User: The target is the iron-sulfur cluster assembly accessory protein from a Chloroflexota bacterium.

Target sequence: MPLIFTERARAALKRLLDETEHEPGQVIRMRSDVHGHYHLVLGARQEDDQAVEHEGEVVLVIKASVGAHLAEHLRGAELDILETAEGPVLDVPKVQEGR

Starting antibody Fv, heavy (HC) and light (LC) chains each numbered sequentially: VH: QVQLVQSGAEVKKPGSSVKVSCKASGGNFIRSSIGWVRQAPGQGLEWVGSVLPIYGTTNYARKFQGRVTITADKSSNIAYMELTSLRFEDTAVYYCARREAPSPGLSVIGDDYDMEVWGQGTTVTVSS VL: QSALTQPPSASGSPGQSVTISCTGTYNDVIKYGDVSWYQQHAGKVPKLMIFEDSRRPSGVPDRFSGSKSGNTASLTVSGLQAEDEADYYCSSYAYDLNSLVFGGGTKLTVL

Here is the predicted structure of the unmutated complex.
């Protein structure tokens, strides 16, 4: 099941990419850290990444295994992006203890 | 460039508490998780827990829940790990660790390219 | 005991290749986690060698490679050199445990 992002989130990712100085070929990449938190970084698309598009442009890529696990947790709920004073952040429901 | 400097060695009695500090210099402290890993003499690495400074959110290994508190002071770039009700088996080297900060002048939260940075370790000895 | 199982030791001669395995003790710990590998020389702090299953940090030679198949991850050290003698630990985030987990470590000896 693919991850689902709100229209607001995809538009925010597009704005973030456009406003951030980056090299050709860089996109926003979602990573999990070793502590179970999610981060948005600039990076190149990797072979097995899933792509998220806004109006035909790739604005975010996600490692397929991370995306699949998060999608199962969300059970179809949409991911959002919140703008904060310290920058945009991924609005992900707290990861529940899995079974 | 990115460095984690920990507080000095501690000798503690059973039943007491210890608080280890981890000062970060360089990099993006607020957006990178600070994790704590320990290593008992002659043993492997064991995860204790983490904090994500931007939100103050924590995650603790079940073994330590109820005894550990991990915090971050965003204004000073210092993370702390406090372990209470110390036992002899808590004798270990305690490390803090995090990803290296992103390149200057560019990034959402950081570049995809990173290196995990480890503090020098803090030896905690629990003895009577 | 540990959610990740590694052989306790491995060995090879200079110039050879050695592969160290890391297997989840229950389903999906390795399959869905981002596997990292750490090198630790005696008396030193751990050093990240591999992250996101197969990526190398800057400064780590390409003779260190990581791979993953199913619930088993592998670290391969090719062109073995004396300085590769160290303990090696795998780690993965176990979503079912809501915890980072480490393997028990593998002592690599260069003969």
């Amino acid at each position: 099941m693919p991850l689902i992002f709100t229209e607001r989130a995809r538009a925010a990712l597009k704005r973030l990419l456009d406003e951030t100085e980056h090299e050709p070929g860089q996109v926003i990449r979602m990573r999990s850290d070793v502590h179970g938190h999610y981060h948005l970084v600039l990076g190149a698309r990797q072979e097995d990444d899933q792509a998220v598009e806004h109006e035909g442009e790739v604005v975010l890529v996600i490692k397929a295994s991370v995306g699949a696990h998060l999608a199962e947790h969300l059970r179809g709920a949409e991911l959002d992006i919140l703008e904060t004073a310290e920058g945009p952040v991924l609005d992900v429901p707290k990861v529940q203890e899995g079974r | 460039q990115v460095q984690l400097v920990q507080s000095g060695a501690e000798v503690k009695k059973p039943g007491s508490s210890v608080k280890v500090s981890c000062k970060a210099s360089g990099g993006n402290f607020i957006r990178s998780s600070i994790g704590w890993v320990r290593q008992a003499p002659g043993q492997g690495l064991e995860w204790v827990g983490s904090v994500l400074p931007i939100y103050g959110t924590t995650n603790y290994a079940r073994k330590f829940q109820g005894r550990v508190t991990i915090t971050a002071d965003k204004s000073s770039n210092i993370a702390y790990m406090e372990l209470t009700s110390l036992r002899f088996e808590d004798t270990a080297v305690y490390y803090c660790a995090r990803r290296e900060a992103p390149s200057p002048g560019l990034s959402v939260i950081g570049d995809d390219y990173d290196m995990e940075v480890w503090g020098q370790g803090t030896t905690v000895t629990v003895s009577s | 005991q540990s959610a990740l199982t590694q052989p306790p030791s491995a060995s090879g001669s200079p110039g050879q290749s050695v592969t160290i395995s890391c297997t989840g003790t229950y389903n999906d710990v390795i399959k869905y986690g981002d596997v990292s590998w750490y090198q630790q020389h005696a008396g030193k702090v751990p050093k990240l060698m591999i992250f996101e299953d197969s990526r190398r940090p800057s400064g780590v030679p390409d003779r260190f490679s990581g791979s993953k198949s199913g619930n088993t991850a592998s670290l391969t050290v090719s062109g073995l050199q004396a300085e590769d003698e160290a303990d090696y630990y795998c780690s993965s985030y176990a979503y079912d445990l809501n915890s980072l987990v480490f393997g028990g470590g593998t002592k690599l000896t260069v003969l």

Advisor: Every structure, and every verdict on whether binding rises, falls or holds, is computed rather than measured.

User: The first round swaps LC leucine 100 to arginine, in CDR-L3. The start has no reliable pose, so its contacts are unknown. Is this an upgrade?

Advisor: No, it's a predicted downgrade. The pose remains uncertain, leaving no contacts to explain why.

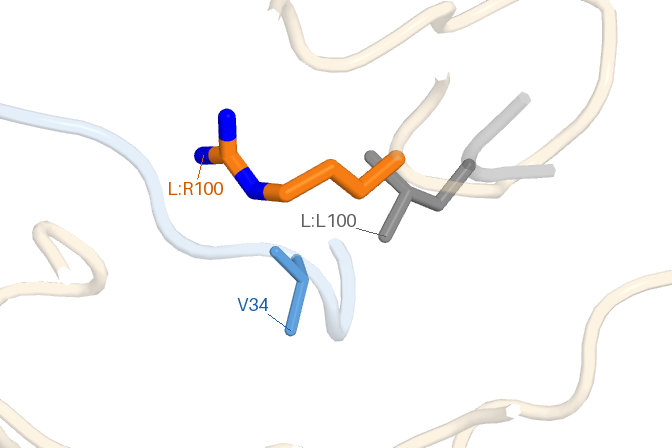
LC leucine 100 to arginine near target Val34, with the old side chain gray, the new one orange and the target blue. Each close-up shows one of several predicted models, with close polar atoms joined by dashes; some don't hold up in repeat predictions, and the text doesn't count them.

User: Does HC arginine 99 to glutamate, in CDR-H3 of that same unplaced design, strengthen binding?

Advisor: Yes, predicted binding strengthens, making this the incumbent. A pose emerges in which HC Glu99 forms a salt bridge with target Arg31 and hydrogen-bonds to the Val34 backbone, despite pressing against negative Asp33. Removing a positive charge near target Arg31 may be what helps.

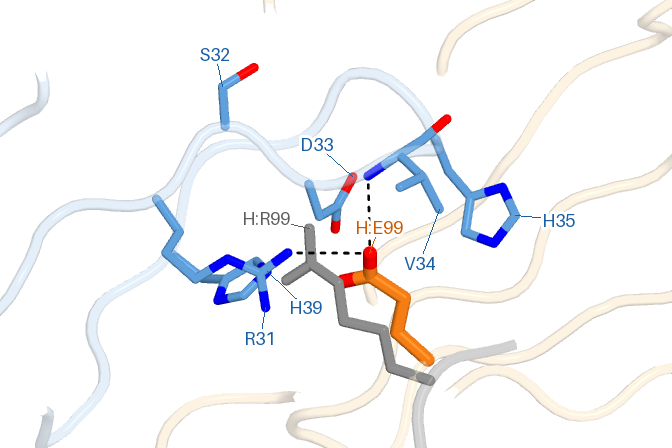
HC arginine 99 to glutamate, with target Arg31, Asp33 and Val34.

User: Next come HC alanine 97 to serine and LC tyrosine 32 to tryptophan. The alanine grazes target His35, and the tyrosine rests on His69. Does the pair favour binding?

Advisor: It seems neutral in the predictions, so the incumbent stays. The serine hydrogen-bonds to target His35 and the tryptophan covers Ala68 and His69, without net benefit.

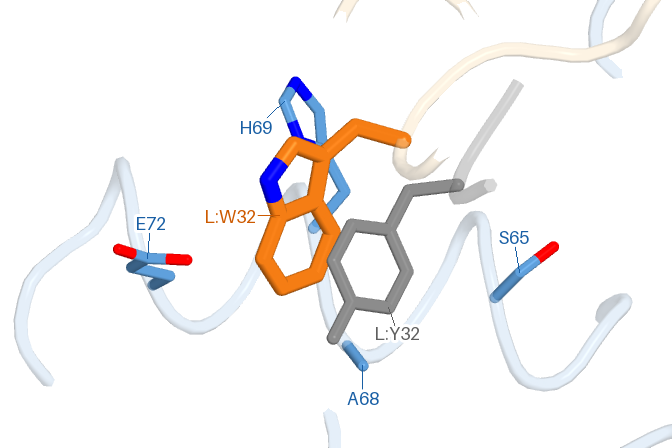
LC tyrosine 32 to tryptophan, with target Ala68 and His69.

User: Is LC aspartate 96 to serine an upgrade? This CDR-L3 residue has no lasting contact.

Advisor: No, it's a predicted sideways move, and isn't kept. The serine only brushes target His69, suggesting a peripheral position.

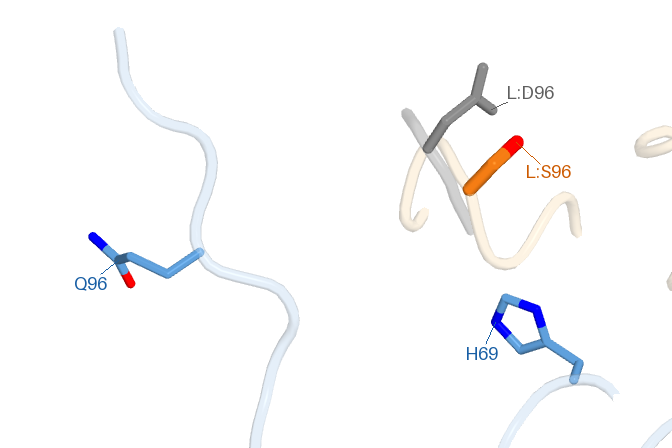
LC aspartate 96 to serine, with target His69 and Gln96.

User: Do HC aspartate 111 to threonine and LC arginine 55 to phenylalanine strengthen binding? The aspartate skims target Val41 and Leu42, while the arginine sits near like-charged Arg29.

Advisor: No, modelled binding gets weaker. Neither new residue holds a contact, and LC Glu52 loses its salt bridge to target Arg29. That may outweigh the relieved repulsion, though neither swap can be singled out.

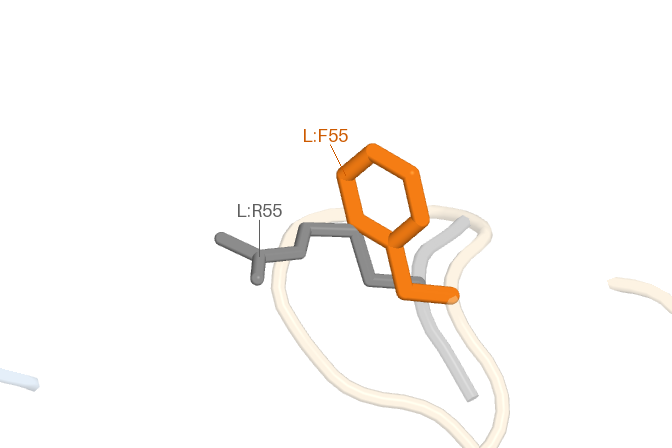
LC arginine 55 to phenylalanine, with the old binder overlaid on the new pose and no target residue near enough to draw.

User: HC Glu99 touches target Arg31, Asp33 and Val34. Does glutamate 99 to threonine favour binding or disfavour it?

Advisor: Neither, by prediction, so glutamate stays. Threonine keeps only the packing on target Asp33, while LC Asp34 gains a hydrogen bond to target Ser32. The salt bridge looks dispensable, so shedding arginine probably mattered most.

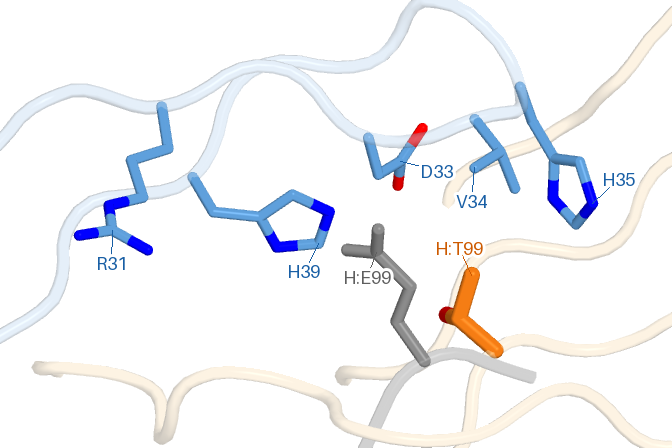
HC glutamate 99 to threonine, with target Arg31, Asp33 and Val34.

User: Are HC isoleucine 30 to serine and HC tyrosine 55 to threonine an upgrade? The CDR-H1 isoleucine has no stable partner, and the CDR-H2 tyrosine leans on target Val89.

Advisor: Yes, a predicted upgrade, and both carry forward. The serine hydrogen-bonds to target Glu86, while the threonine makes no firm contact. HC Arg31, Trp47 and Thr57 newly engage the target's Pro88 backbone, His35 and His37, respectively. Smaller side chains may let both loops settle closer, but the credit can't be divided.

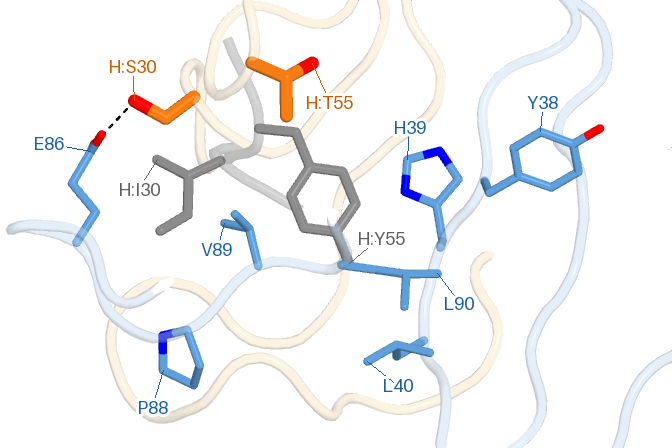
HC isoleucine 30 to serine and tyrosine 55 to threonine, with target Glu86, Pro88 and Val89.

User: Do HC serine 33 to aspartate and HC glutamate 116 to tryptophan strengthen binding? The serine hydrogen-bonds to target Asp33 and touches His37, and the glutamate hydrogen-bonds to His35.

Advisor: No, predicted binding gets far weaker. The aspartate hydrogen-bonds to target His37 but crowds like-charged Asp33, and HC Ser50 loses its own bond to His37. The tryptophan gives up target His35 and merely grazes Val34. Either swap could be disrupting this polar network.

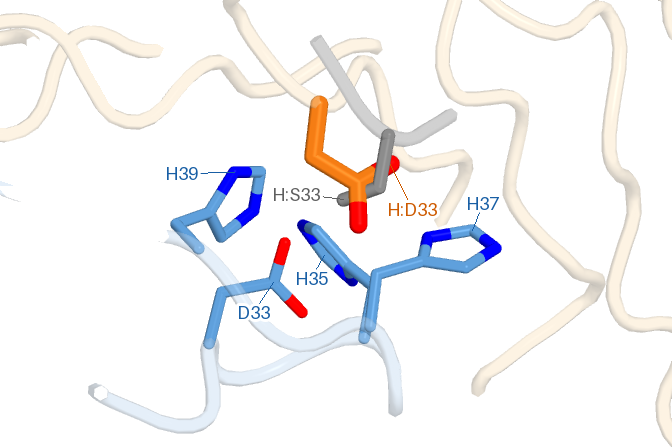
HC serine 33 to aspartate, with target Asp33, His35 and His37.

User: HC Val51, in CDR-H2, just reaches target His37. Does valine 51 to serine favour binding?

Advisor: The computed effect is neutral, and valine stays. Serine touches just as lightly, and new bonds from HC Asp112 to target Arg29 and Leu42 bring no evident gain.

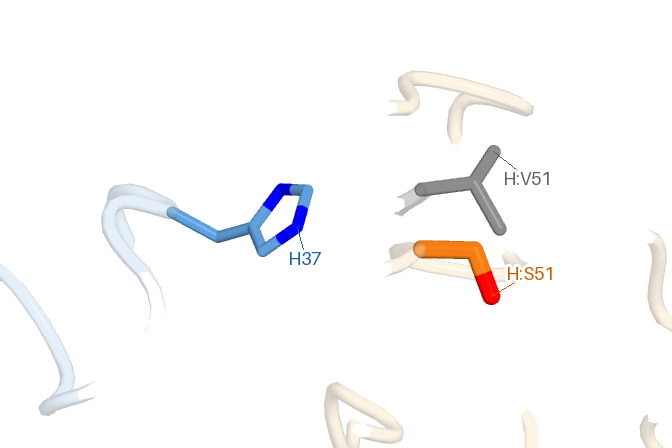
HC valine 51 to serine, with target His37.

User: Is HC valine 51 to glutamine, at that same glancing contact, an upgrade?

Advisor: No, it's predicted to be a sideways move too. Glutamine also skims target His37, while HC Asn59 loses bonds to the target backbone and HC Lys74 meets target Glu86. Position 51 seems tolerant.

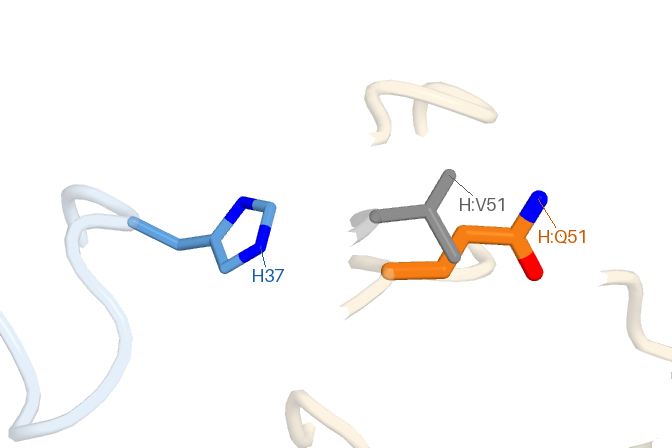
HC valine 51 to glutamine, with target His37.

User: Does HC glycine 35 to tyrosine strengthen binding? The glycine lightly touches target His35.

Advisor: No, binding is expected to weaken. The ring packs on target Val34, but the pose shifts. Despite new CDR-H3 contacts, HC Arg31, Ser33 and Trp47 lose contacts with target Pro88, His37 and His35, respectively. There is probably too little room for a ring.

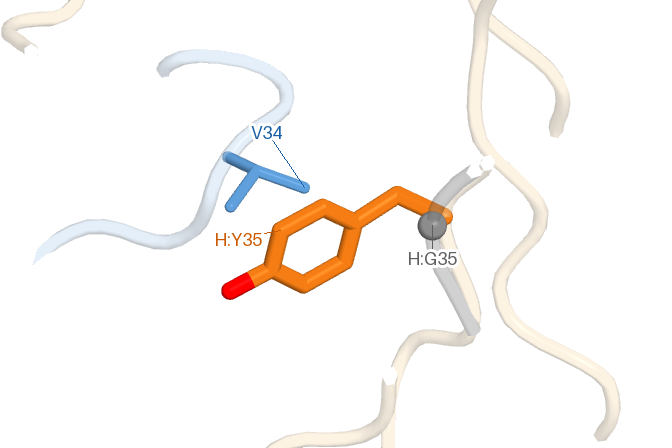
HC glycine 35 to tyrosine near target Val34, with the old binder overlaid on the new pose.

User: HC Ile109, in CDR-H3, nestles against target Leu16, Ile28 and Leu42. Does isoleucine 109 to leucine favour binding?

Advisor: The predictions favour it, and it joins the incumbent. Leucine packs against target Leu16, Leu40 and Leu42, and HC Gly110 forms a backbone hydrogen bond with Leu40. LC Tyr95 switches its hydrogen bond from target Ser32 to Tyr38, and LC Glu52 loses a salt bridge to target Arg31. Leucine's different branching may suit this hydrophobic patch and align the loop with the strand.

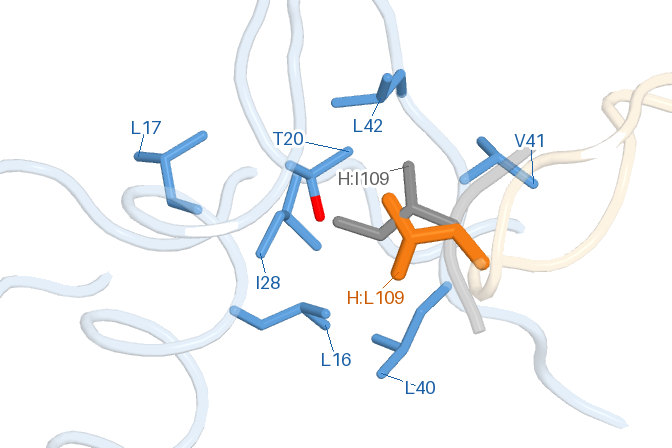
HC isoleucine 109 to leucine, with target Leu16, Ile28, Leu40 and Leu42.

User: Are HC leucine 52 to valine and LC aspartate 34 to glycine an upgrade? The leucine lies against target His37, and the aspartate bonds to Ser32 and Lys63.

Advisor: No, they're a large predicted downgrade. Valine still meets target His37, but glycine loses both the hydrogen bond and the salt bridge. HC Thr57 and Asn59 also lose contacts along target His35 to His37. The missing carboxylate is a plausible cause, though it isn't tested alone.

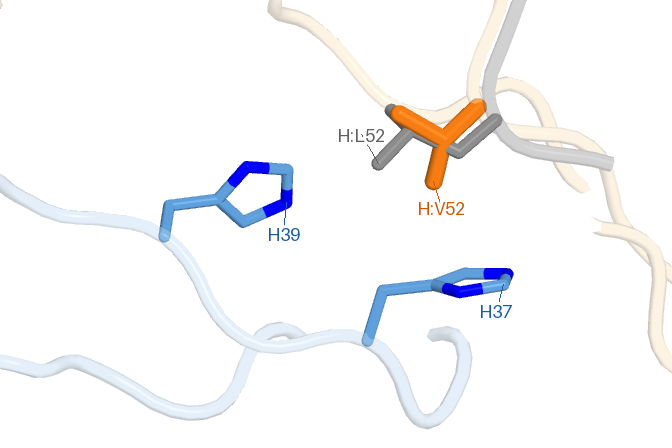
HC leucine 52 to valine, with target His37 and His39.

User: LC Asp96 now brushes target His73 and Glu97. Does aspartate 96 to serine strengthen binding in this incumbent?

Advisor: No, modelled binding stays about the same, so aspartate remains. Serine's contacts, with target His73 and Gly98, are equally faint.

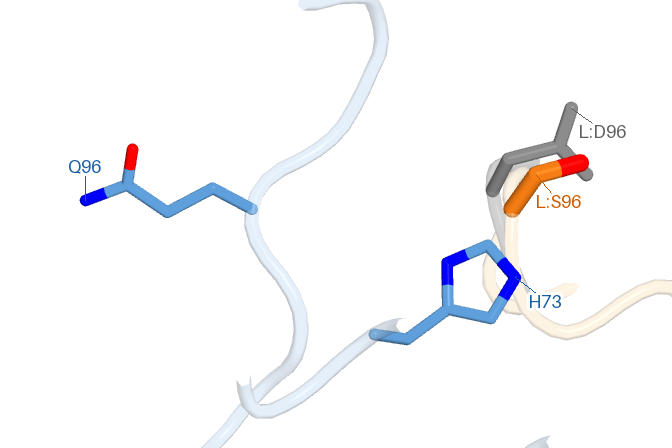
LC aspartate 96 to serine, with target His73 and Gln96.

User: Does that LC swap favour binding alongside HC alanine 101 to serine? The alanine has no regular target contact.

Advisor: The pair looks neutral in the predictions and isn't kept. HC Ser101 finds no partner and LC Ser96 only grazes target His69, so little changes.

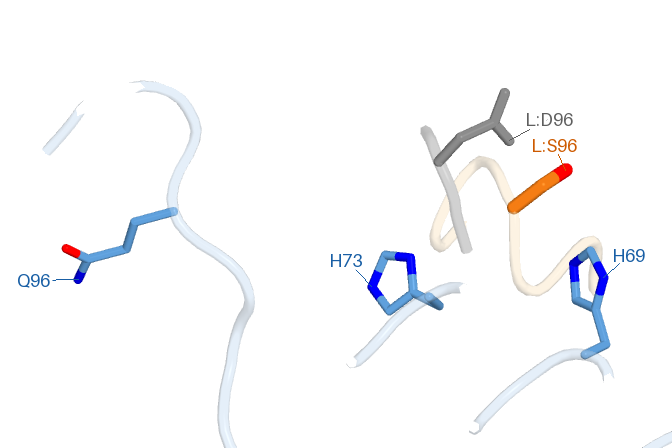
LC aspartate 96 to serine, with target His69, His73 and Gln96.

User: Is LC leucine 100 to asparagine an upgrade? The leucine now skims target Val34.

Advisor: No, it's a predicted sideways move, and leucine stays. Asparagine hydrogen-bonds to the target's Val34 backbone, but HC Asn59 and LC Tyr93 lose contacts with target His35. Gains and losses may cancel.

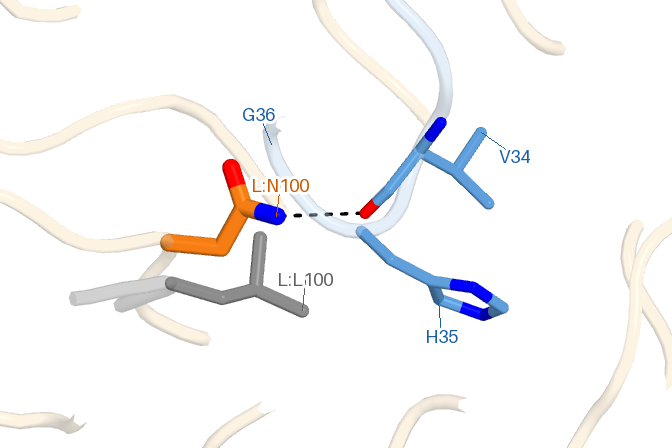
LC leucine 100 to asparagine, with target Val34, His35 and Gly36.

User: Does HC serine 107 to arginine, together with LC aspartate 96 to serine, strengthen binding? The serine holds no contact, and the aspartate brushes target His73 and Glu97.

Advisor: No, predicted binding gets weaker. Neither new residue engages the target. HC Gly110 moves its backbone bond from target Leu40 to Leu42, and LC Asp34 loses target Ser32. Since the LC swap alone is neutral, the arginine is the likelier cause, perhaps by displacing CDR-H3.

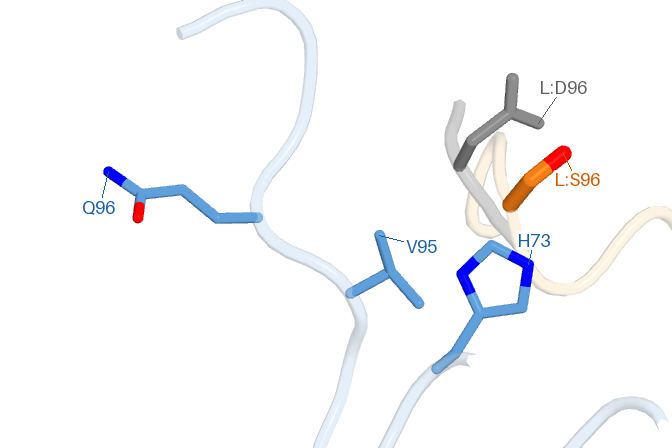
LC aspartate 96 to serine, with target His73, Val95 and Gln96.

User: Which design comes out best overall?

Advisor: The one with four HC swaps: isoleucine 30 to serine, tyrosine 55 to threonine, arginine 99 to glutamate and isoleucine 109 to leucine. It is predicted to bind far better than the start, with moderate confidence in its interface.

Final sequence: VH: QVQLVQSGAEVKKPGSSVKVSCKASGGNFSRSSIGWVRQAPGQGLEWVGSVLPITGTTNYARKFQGRVTITADKSSNIAYMELTSLRFEDTAVYYCAREEAPSPGLSVLGDDYDMEVWGQGTTVTVSS VL: QSALTQPPSASGSPGQSVTISCTGTYNDVIKYGDVSWYQQHAGKVPKLMIFEDSRRPSGVPDRFSGSKSGNTASLTVSGLQAEDEADYYCSSYAYDLNSLVFGGGTKLTVL

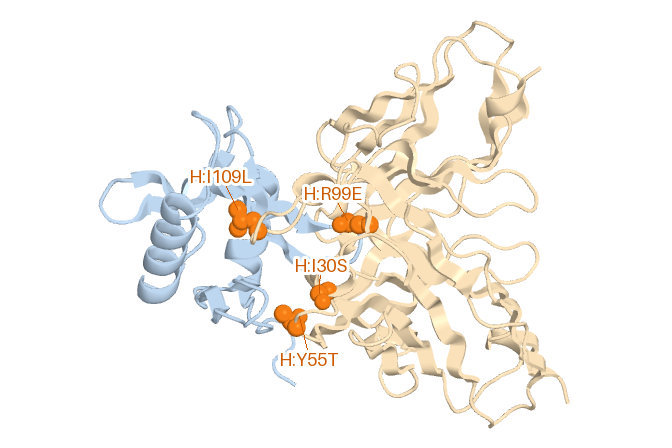
The whole final complex, with the target pale blue, the binder pale orange and the changed side chains as orange spheres.

User: What does this target want from a binder?

Advisor: The predictions favour small polar side chains, HC Ser33 and Ser50, against target Asp33, His35 and His37, supported by hydrogen bonds from HC Asn59 and Glu116 and packing from HC Leu52. HC 99 suits glutamate or threonine. Leucine at HC 109 fits target Leu16, Leu40 and Leu42, with HC Gly110 pairing along the strand.

Around that centre, they favour hydrogen-bond donors at HC 30 and 31 for target Glu86 and the nearby backbone, an acid at LC 34 for target Lys63, and aromatics at LC 32 and 95 against target His69. HC 51 and LC 96 tolerate the swaps tried.

They disfavour a bulky ring at HC 35 and arginine at HC 99, LC 100 and probably HC 107. The steepest predicted losses come from paired swaps: an acid facing target Asp33 with tryptophan at HC 116, and removal of the LC 34 acid with a shorter side chain at HC 52.